# Fitting a nanobody to the strands of FabZ

A surface built from β-strands can place greasy and charged side chains side by side. A binder must cover the former while compensating the latter for any water it displaces. This problem arose on 3-hydroxyacyl-[acyl-carrier-protein] dehydratase FabZ from Lactobacillaceae, where a 118-residue nanobody faced valines set among acidic residues, histidines and lysine. All structures and binding effects here were computed, and none was measured.

Target sequence: MKPAVNDVIPQRYPFEMIDKFIDVQPGVSASAIKLISINEWFFANQTSSRLALPRPIMIEAMAQTGVAAILSIPENKGKNVFFGGIKNATFQDDFRPGDKLEFEVVMKKLKRNIGLGHGTIHRDGQSICEADLIFAVE

Starting nanobody: QVQLQESGGGLVQAGGSLRLSCTTSGFTSDILLLSWFRQAPGEEREFVGRIIWKADSIRYADSVKGRFTISRDNAKNTFYLQMNSLKTEDTAVYYCAALLSSSSHHYWGQGTQVTVSS

Computed backbone of the complex, before any changes:
């Protein structure tokens, strides 16, 4: 049986939050999915998650989705995009193992060094999180 | 005044078709996306599909892919949902919703009832 975690896996927690991108529209939007498996993330043990996934972890996954929209712009190739914060976040429910989460970020404004996006998370067609996201572009 | 008004709902036999319209007005900033949602009695509101306005990018919920089609007519400020091969489980109040660049929340229409009889 192969180890669930080894030295070649990136140590930065957020890089493992997205299973795949569904769509990326440069500078406009991105969408992605993540299936939360109790076996996968328990065995990966990259953070101390319990019965419900902590909300900040899901916000970070949403932010990674927004980064894809920004970095897909050709002029931003090679730049760094940092997640700078959130505002106006609302949650309708908790995130649990077995959930199939669909992330979407739509850019509200994108300047040379600052991005503002609107992120949503849906589960089985129901909106369970919305937030505005702030990105620094360098 | 941001206003969204749905129309085109009604009673239809299973296997039939309906076309819903959402007429929009009063927008105070750029449109980011327009969406269709539905809600059956006693259930949570369910995503049906949306168009990202600037990219003309359309996405559908898995439950309606291949049966429903979103389109728009910019000249009429109208957003459509063509519903084909309707099933009894499609029975719901259908809402259109808009997200504008100036707001963190969606603006909602009042809804239009769709009833699919067996």
């Amino acid at each position: 049986m192969k180890p669930a975690v080894n030295d070649v896996i990136p140590q930065r927690y957020p890089f493992e939050m997205i299973d795949k991108f569904i769509d990326v529209q440069p500078g406009v939007s991105a969408s992605a999915i993540k299936l939360i498996s109790i076996n996968e993330w328990f065995f990966a043990n990259q953070t101390s998650s319990r019965l419900a996934l902590p909300r900040p972890i899901m916000i970070e996954a949403m932010a990674q989705t927004g980064v894809a929209a920004i970095l897909s712009i050709p002029e931003n190739k090679g730049k760094n995009v940092f997640f700078g914060g959130i505002k106006n976040a609302t949650f309708q429910d908790d995130f649990r193992p077995g959930d199939k989460l669909e992330f979407e970020v739509v850019m509200k404004k994108l300047k040379r060094n600052i991005g503002l996006g609107h992120g949503t998370i849906h589960r089985d067609g129901q909106s369970i999180c919305e937030a505005d996201l702030i990105f620094a572009v360098e | 005044q941001v206003q969204l008004q749905e129309s085109g709902g009604g009673l239809v036999q299973a296997g039939g078709s309906l076309r819903l319209s959402c007429t929009t007005s009063g927008f105070t900033s750029d449109i980011l996306l327009l969406s269709w949602f539905r809600q059956a009695p006693g259930e949570e509101r369910e995503f049906v599909g949306r168009i990202i306005w600037k990219a003309d990018s359309i996405r559908y919920a898995d439950s309606v892919k291949g049966r429903f089609t979103i389109s728009r007519d910019n000249a009429k400020n109208t957003f459509y949902l063509q519903m084909n091969s309707l099933k009894t489980e499609d029975t719901a109040v259908y809402y259109c919703a808009a997200l504008l660049s100036s707001s963190s929340h969606h603006y909602w229409g009042q809804g239009t009832q769709v009833t699919v009889s067996s």

Residues are numbered sequentially along each chain, without an antibody scheme. The nanobody engaged the target through its binding loops, CDR1, CDR2 and CDR3, and part of its framework. Each mutant was made from, and compared with, the best design so far, called the parent.

## A55I and S101N

With A55I and S101N, the predicted complex stayed about as stable as before. In CDR2, Ile55 rested against target Val28, as alanine had. In CDR3, Asn101 only grazed target Lys108, like the serine it replaced. Neither swap added an interaction, and the starting design remained the parent.

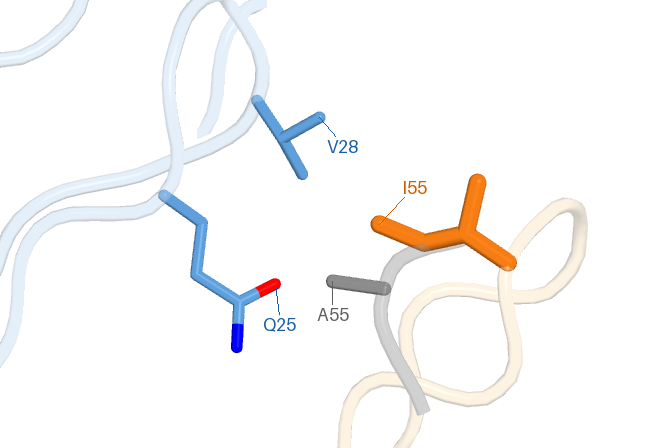
A55I beside target Gln25 and Val28, with the old side chain gray, the new one orange and target residues blue. Here and below, any dashes link polar atoms that lie close in one sampled model; the discussion ignores those that don't recur across predictions.

## I52D and S103E

Following I52D and S103E, predicted affinity fell sharply. Ile52 in CDR2 had covered target Val28 and Val106, while Ser103 in CDR3 had made a backbone hydrogen bond to target Lys108. The mutant could not be placed reliably. A carboxylate probably suited the valines poorly, although either swap could have contributed.

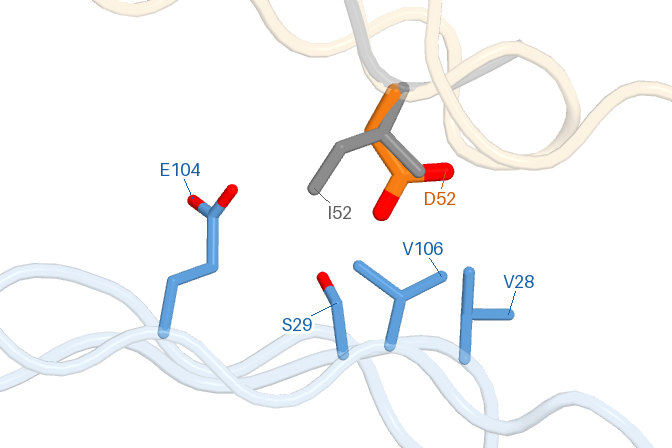
I52D laid onto the parent's pose, near target Val28, Ser29, Glu104 and Val106.

## S103E

With S103E alone, the nanobody was predicted to bind worse. Glutamate might have been expected to pair with target Lys108, yet no dependable pose emerged. The larger side chain may have disturbed the backbone hydrogen bond. The milder loss suggested that I52D had added to the previous mutant's penalty.

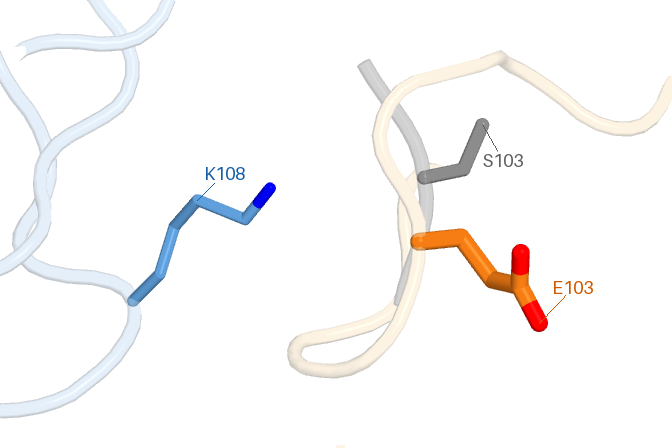
S103E beside target Lys108.

## L32D and S104I

The outcome of L32D and S104I was a large loss of predicted binding. Leu32 in CDR1 had lain against target Val106 and Lys108, and Ser104 in CDR3 had hydrogen-bonded to target Asn88 and Asp132. The swaps put charge into a nonpolar contact and removed a hydroxyl from a polar one. The pose became uncertain, and either could have been responsible.

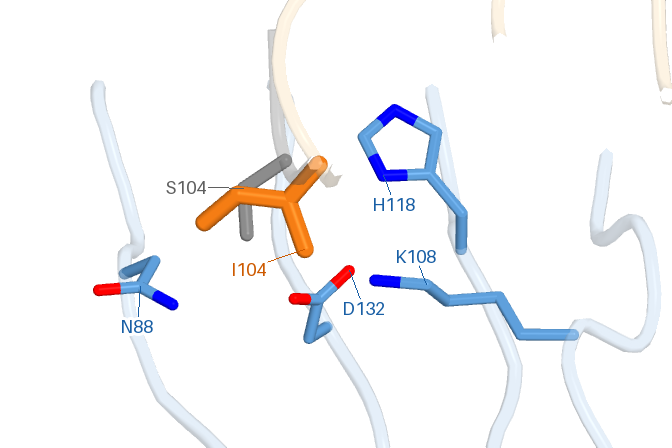
S104I laid onto the parent's pose, near target Asn88, Lys108, His118 and Asp132.

## L32E and I52T

Owing to L32E and I52T, the modelled complex weakened greatly. Both original side chains had touched target Val106. Making one charged and the other smaller and more polar plausibly stripped that valine of its cover, though the new contacts could not be established.

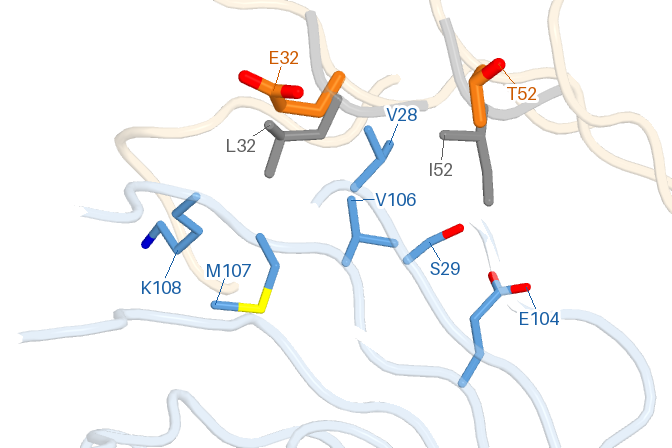
L32E and I52T laid onto the parent's pose, near target Val28, Ser29, Glu104, Val106, Met107 and Lys108.

## S104Q

After S104Q, computed affinity dropped far below the parent's, and no convincing arrangement was found. Glutamine can form hydrogen bonds, but it reaches much farther than serine. The position beside target Asn88 and Asp132 therefore seemed to require small size, with polarity alone being insufficient.

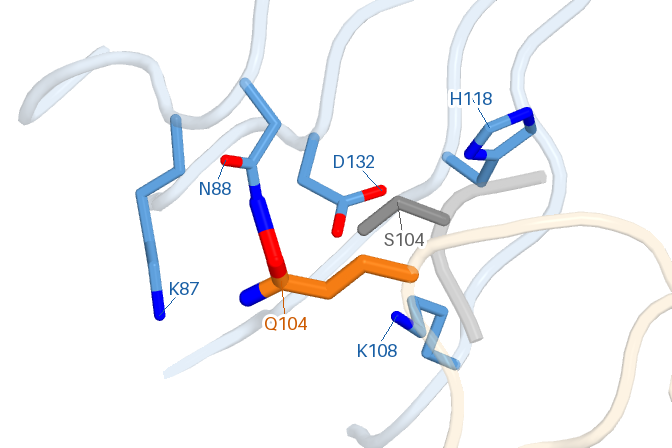
S104Q among target Lys87, Asn88, Lys108, His118 and Asp132.

## A55Y and H106R

With A55Y and H106R in place, the nanobody was expected to bind better. Tyr55 kept the contact with target Val28. In CDR3, His106 had only brushed target Glu130, whereas the longer, positively charged Arg106 formed a salt bridge with it. This comparison could not divide the credit, and both swaps passed into the new parent.

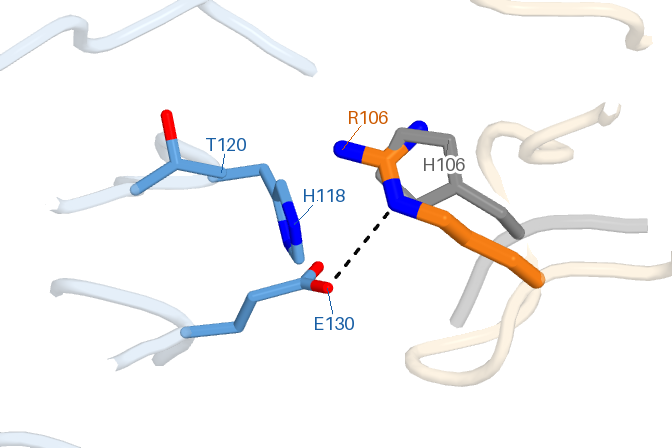
H106R near target His118, Thr120 and Glu130.

## L33R

L33R brought a large loss of predicted binding. Leu33 in CDR1 had sat against target Val106, and its replacement left the binding geometry unresolved. A long, charged side chain was apparently hard to accommodate in this parent, which carried Tyr55 and Arg106.

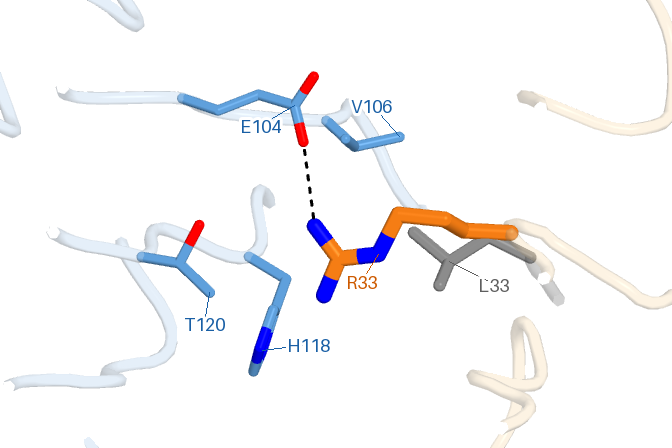
L33R near target Glu104, Val106, His118 and Thr120.

## Y55A

On reverting position 55 with Y55A, the predicted complex became much weaker and lacked a trustworthy pose. The tyrosine's contact with target Val28 probably helped to seat this parent. Arg106, now the only difference from the start, could not sustain the earlier gain by itself.

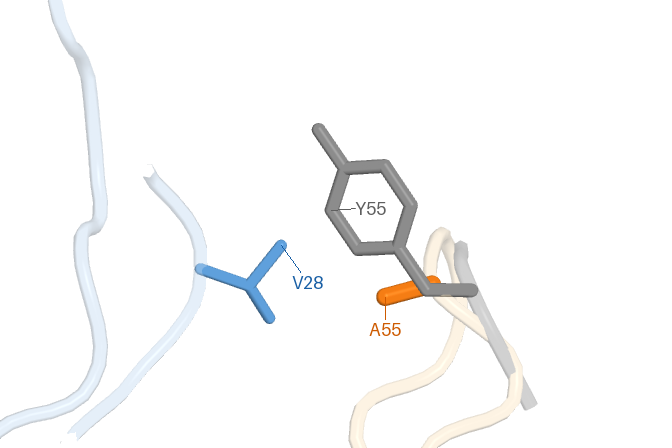
Y55A laid onto the parent's pose, beside target Val28.

## S57T and S103Y

Predicted affinity decreased steeply following S57T and S103Y. Ser57 in CDR2 had hydrogen-bonded to target Gln25, and Ser103 had retained the backbone bond to target Lys108. An added methyl group or aromatic ring may have crowded these contacts, but the mutant's placement was too uncertain to tell.

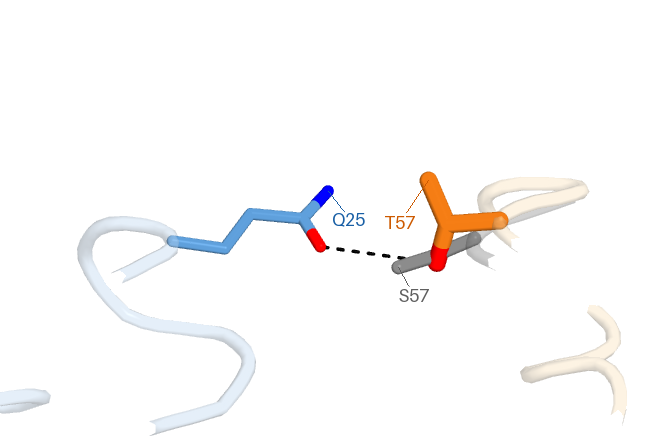
S57T beside target Gln25.

## L33R and Y55A

Carrying both L33R and Y55A, the nanobody was predicted to bind better, although each swap alone had been strongly unfavorable. Arg33 formed a salt bridge with target Glu104 while still touching Val106, and Ala55 lay against target Gln25 instead of Val28.

Contacts also shifted elsewhere. Binder Ile52 left target Val28 and Val106 for Ser29, and binder Arg50 gained a salt bridge to target Asp23. In the framework, Phe37 met target His122, while Glu46 lost touch with target Gly125. Removing the tyrosine perhaps let the nanobody settle into a position that suited Arg33. This mutant became the parent, carrying Arg33 and Arg106 with the original Ala55.

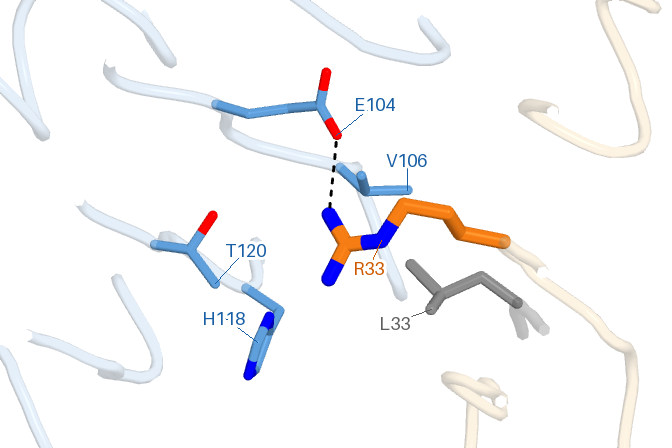
L33R, made together with Y55A, near target Glu104, Val106, His118 and Thr120.

## R50Y and R106Y

The result of R50Y and R106Y was a large loss of computed binding. Arg50 in CDR2 had paired with target Asp23 and Glu104, while Arg106 had paired with target Glu130 and hydrogen-bonded to Ser127. Neutral tyrosines could not preserve these salt bridges. No reliable pose remained, and the effects of charge and shape could not be separated.

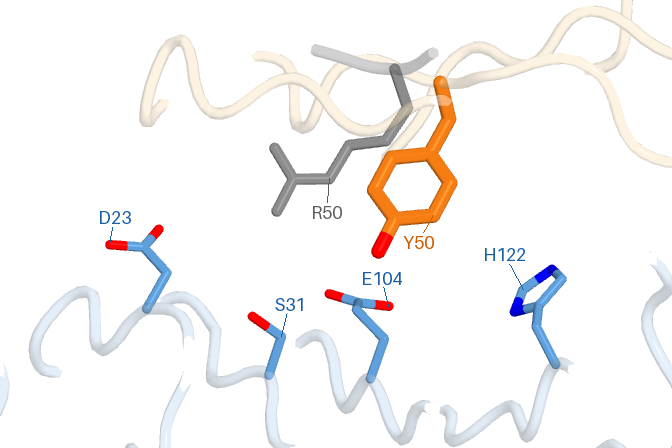
R50Y near target Asp23, Ser31, Glu104 and His122.

## R33Y and R59Y

Owing to R33Y and R59Y, the modelled complex weakened severely and its geometry became doubtful. Arg33 had engaged target Glu104 and Val106, and Arg59 in CDR2 had leaned on target Ile22. Losing the Glu104 salt bridge was one likely cost, though neither swap was tested alone.

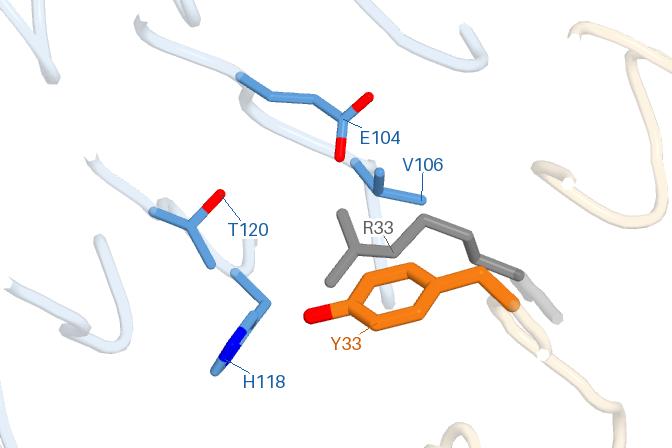
R33Y near target Glu104, Val106, His118 and Thr120.

## S57D and R59N

Following S57D and R59N, predicted affinity was far lower. Ser57 had hydrogen-bonded to target Asp23 and touched Gln25, so aspartate would have brought like charges together. Asparagine may also have been too short to reach target Ile22 as Arg59 had. Without a credible pose, both explanations remained inferences.

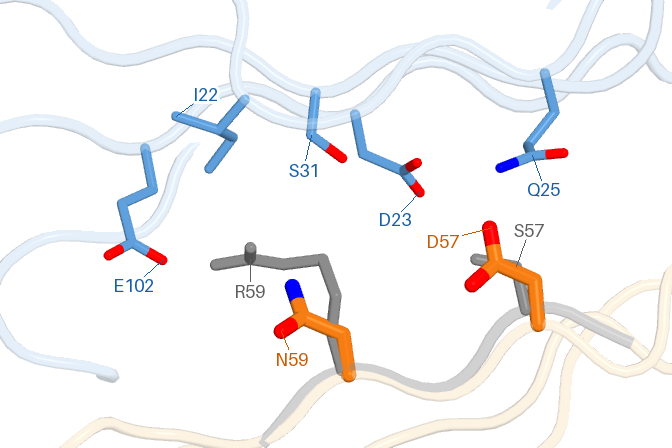
S57D and R59N laid onto the parent's pose, near target Ile22, Asp23, Gln25, Ser31 and Glu102.

## S57P and S103K

With S57P and S103K in place, the nanobody was expected to bind much worse, and its position was poorly defined. Proline lacks both the hydroxyl and the backbone NH with which Ser57 could donate a hydrogen bond to target Asp23. Lys103, meanwhile, might have been repelled by target Lys108.

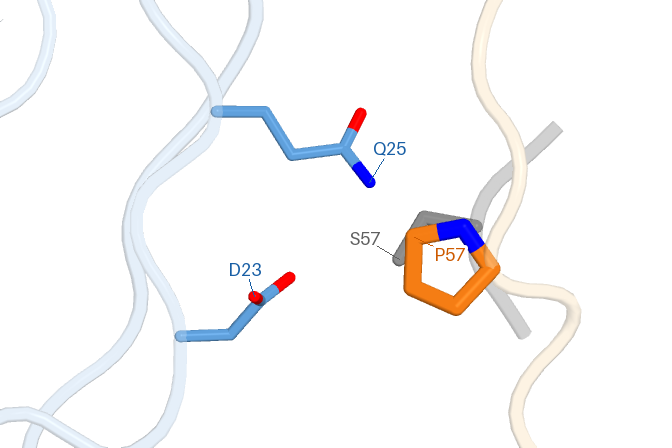
S57P beside target Asp23 and Gln25.

## L100F and R106F

L100F and R106F produced a large loss of predicted binding. Leu100 in CDR3 had scarcely reached target Lys108, whereas Arg106 had bonded to target Ser127 and Glu130. Phenylalanine could not make those polar contacts, but the bulk of either ring might equally have disrupted the loop. The uncertain model did not reveal the cause.

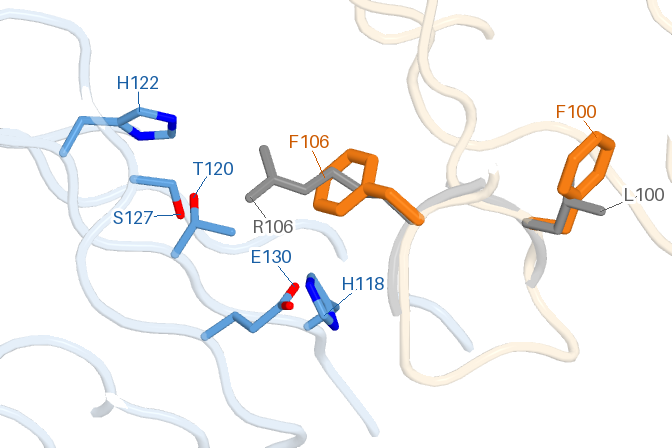
R106F and L100F, with target His118, Thr120, His122, Ser127 and Glu130.

## S57Y and L99T

With S57Y and L99T, the computed complex became far weaker and had no well-supported arrangement. Tyrosine may have overfilled the space Ser57 occupied beside target Asp23 and Gln25. In CDR3, threonine offered less nonpolar surface than Leu99 had presented to target Val106 and His118.

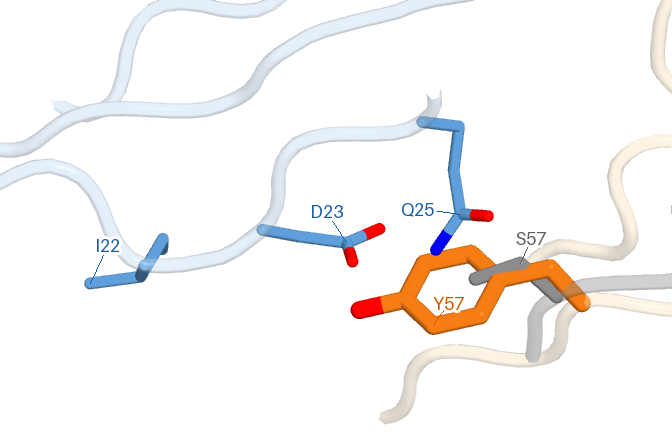
S57Y laid onto the parent's pose, near target Ile22, Asp23 and Gln25.

## R106P

Following R106P, predicted affinity increased. Pro106 gave up the hydrogen bond to target Ser127 and the salt bridge to Glu130, which it merely skimmed. Binder Arg50 lost its bridge to target Asp23 but packed against Glu104. These contacts did not explain the gain; proline may have stiffened CDR3 in a favorable shape. The swap was kept.

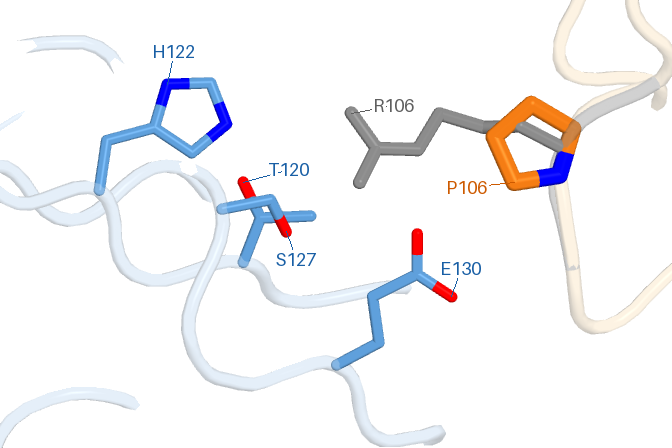
R106P near target Thr120, His122, Ser127 and Glu130.

## The design with L33R and H106P

The R106P mutant was the best design overall. It differed from the start only by L33R and H106P, and its confidently modelled complex ranked far higher in predicted binding.

Final nanobody: QVQLQESGGGLVQAGGSLRLSCTTSGFTSDILRLSWFRQAPGEEREFVGRIIWKADSIRYADSVKGRFTISRDNAKNTFYLQMNSLKTEDTAVYYCAALLSSSSHPYWGQGTQVTVSS

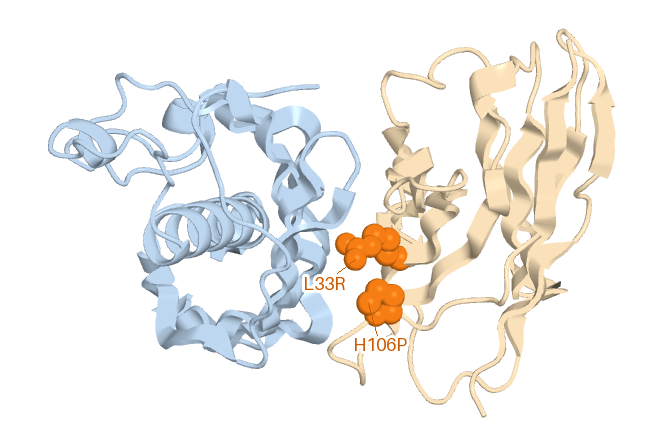
The whole final complex, with the target pale blue, the binder pale orange and the side chains that differ from the start as orange spheres.

## What this target wants from a binder

The predictions favored positive charge opposite the target's acidic strand, with binder Arg33 and Arg50 pairing with Glu104, and binder Arg59 with Glu102. Arg33 helped alongside Ala55 but hurt alongside Tyr55, so these positions are best chosen together.

Nonpolar contacts came from binder Leu32 on target Val106 and Lys108, Leu99 on target His118, and Ile52 on target Ser29. Framework Phe37 and Phe47 met target His122, though neither was varied. Small polar residues were preferred at the hydrogen-bonding positions: Ser57 by target Asp23, Ser103 by target Lys108, and Ser104 by target Asn88 and Asp132. At binder position 106, proline outranked a salt-bridging arginine, while the neighboring His105 hydrogen-bonded to target Glu130.

The predictions disfavored enlarging those serines, putting acids at binder positions 32 or 52, and exchanging interface arginines for aromatic residues. Of these warnings, only S103E and S104Q rested on single swaps; the others came from pairs and are less certain for any one position.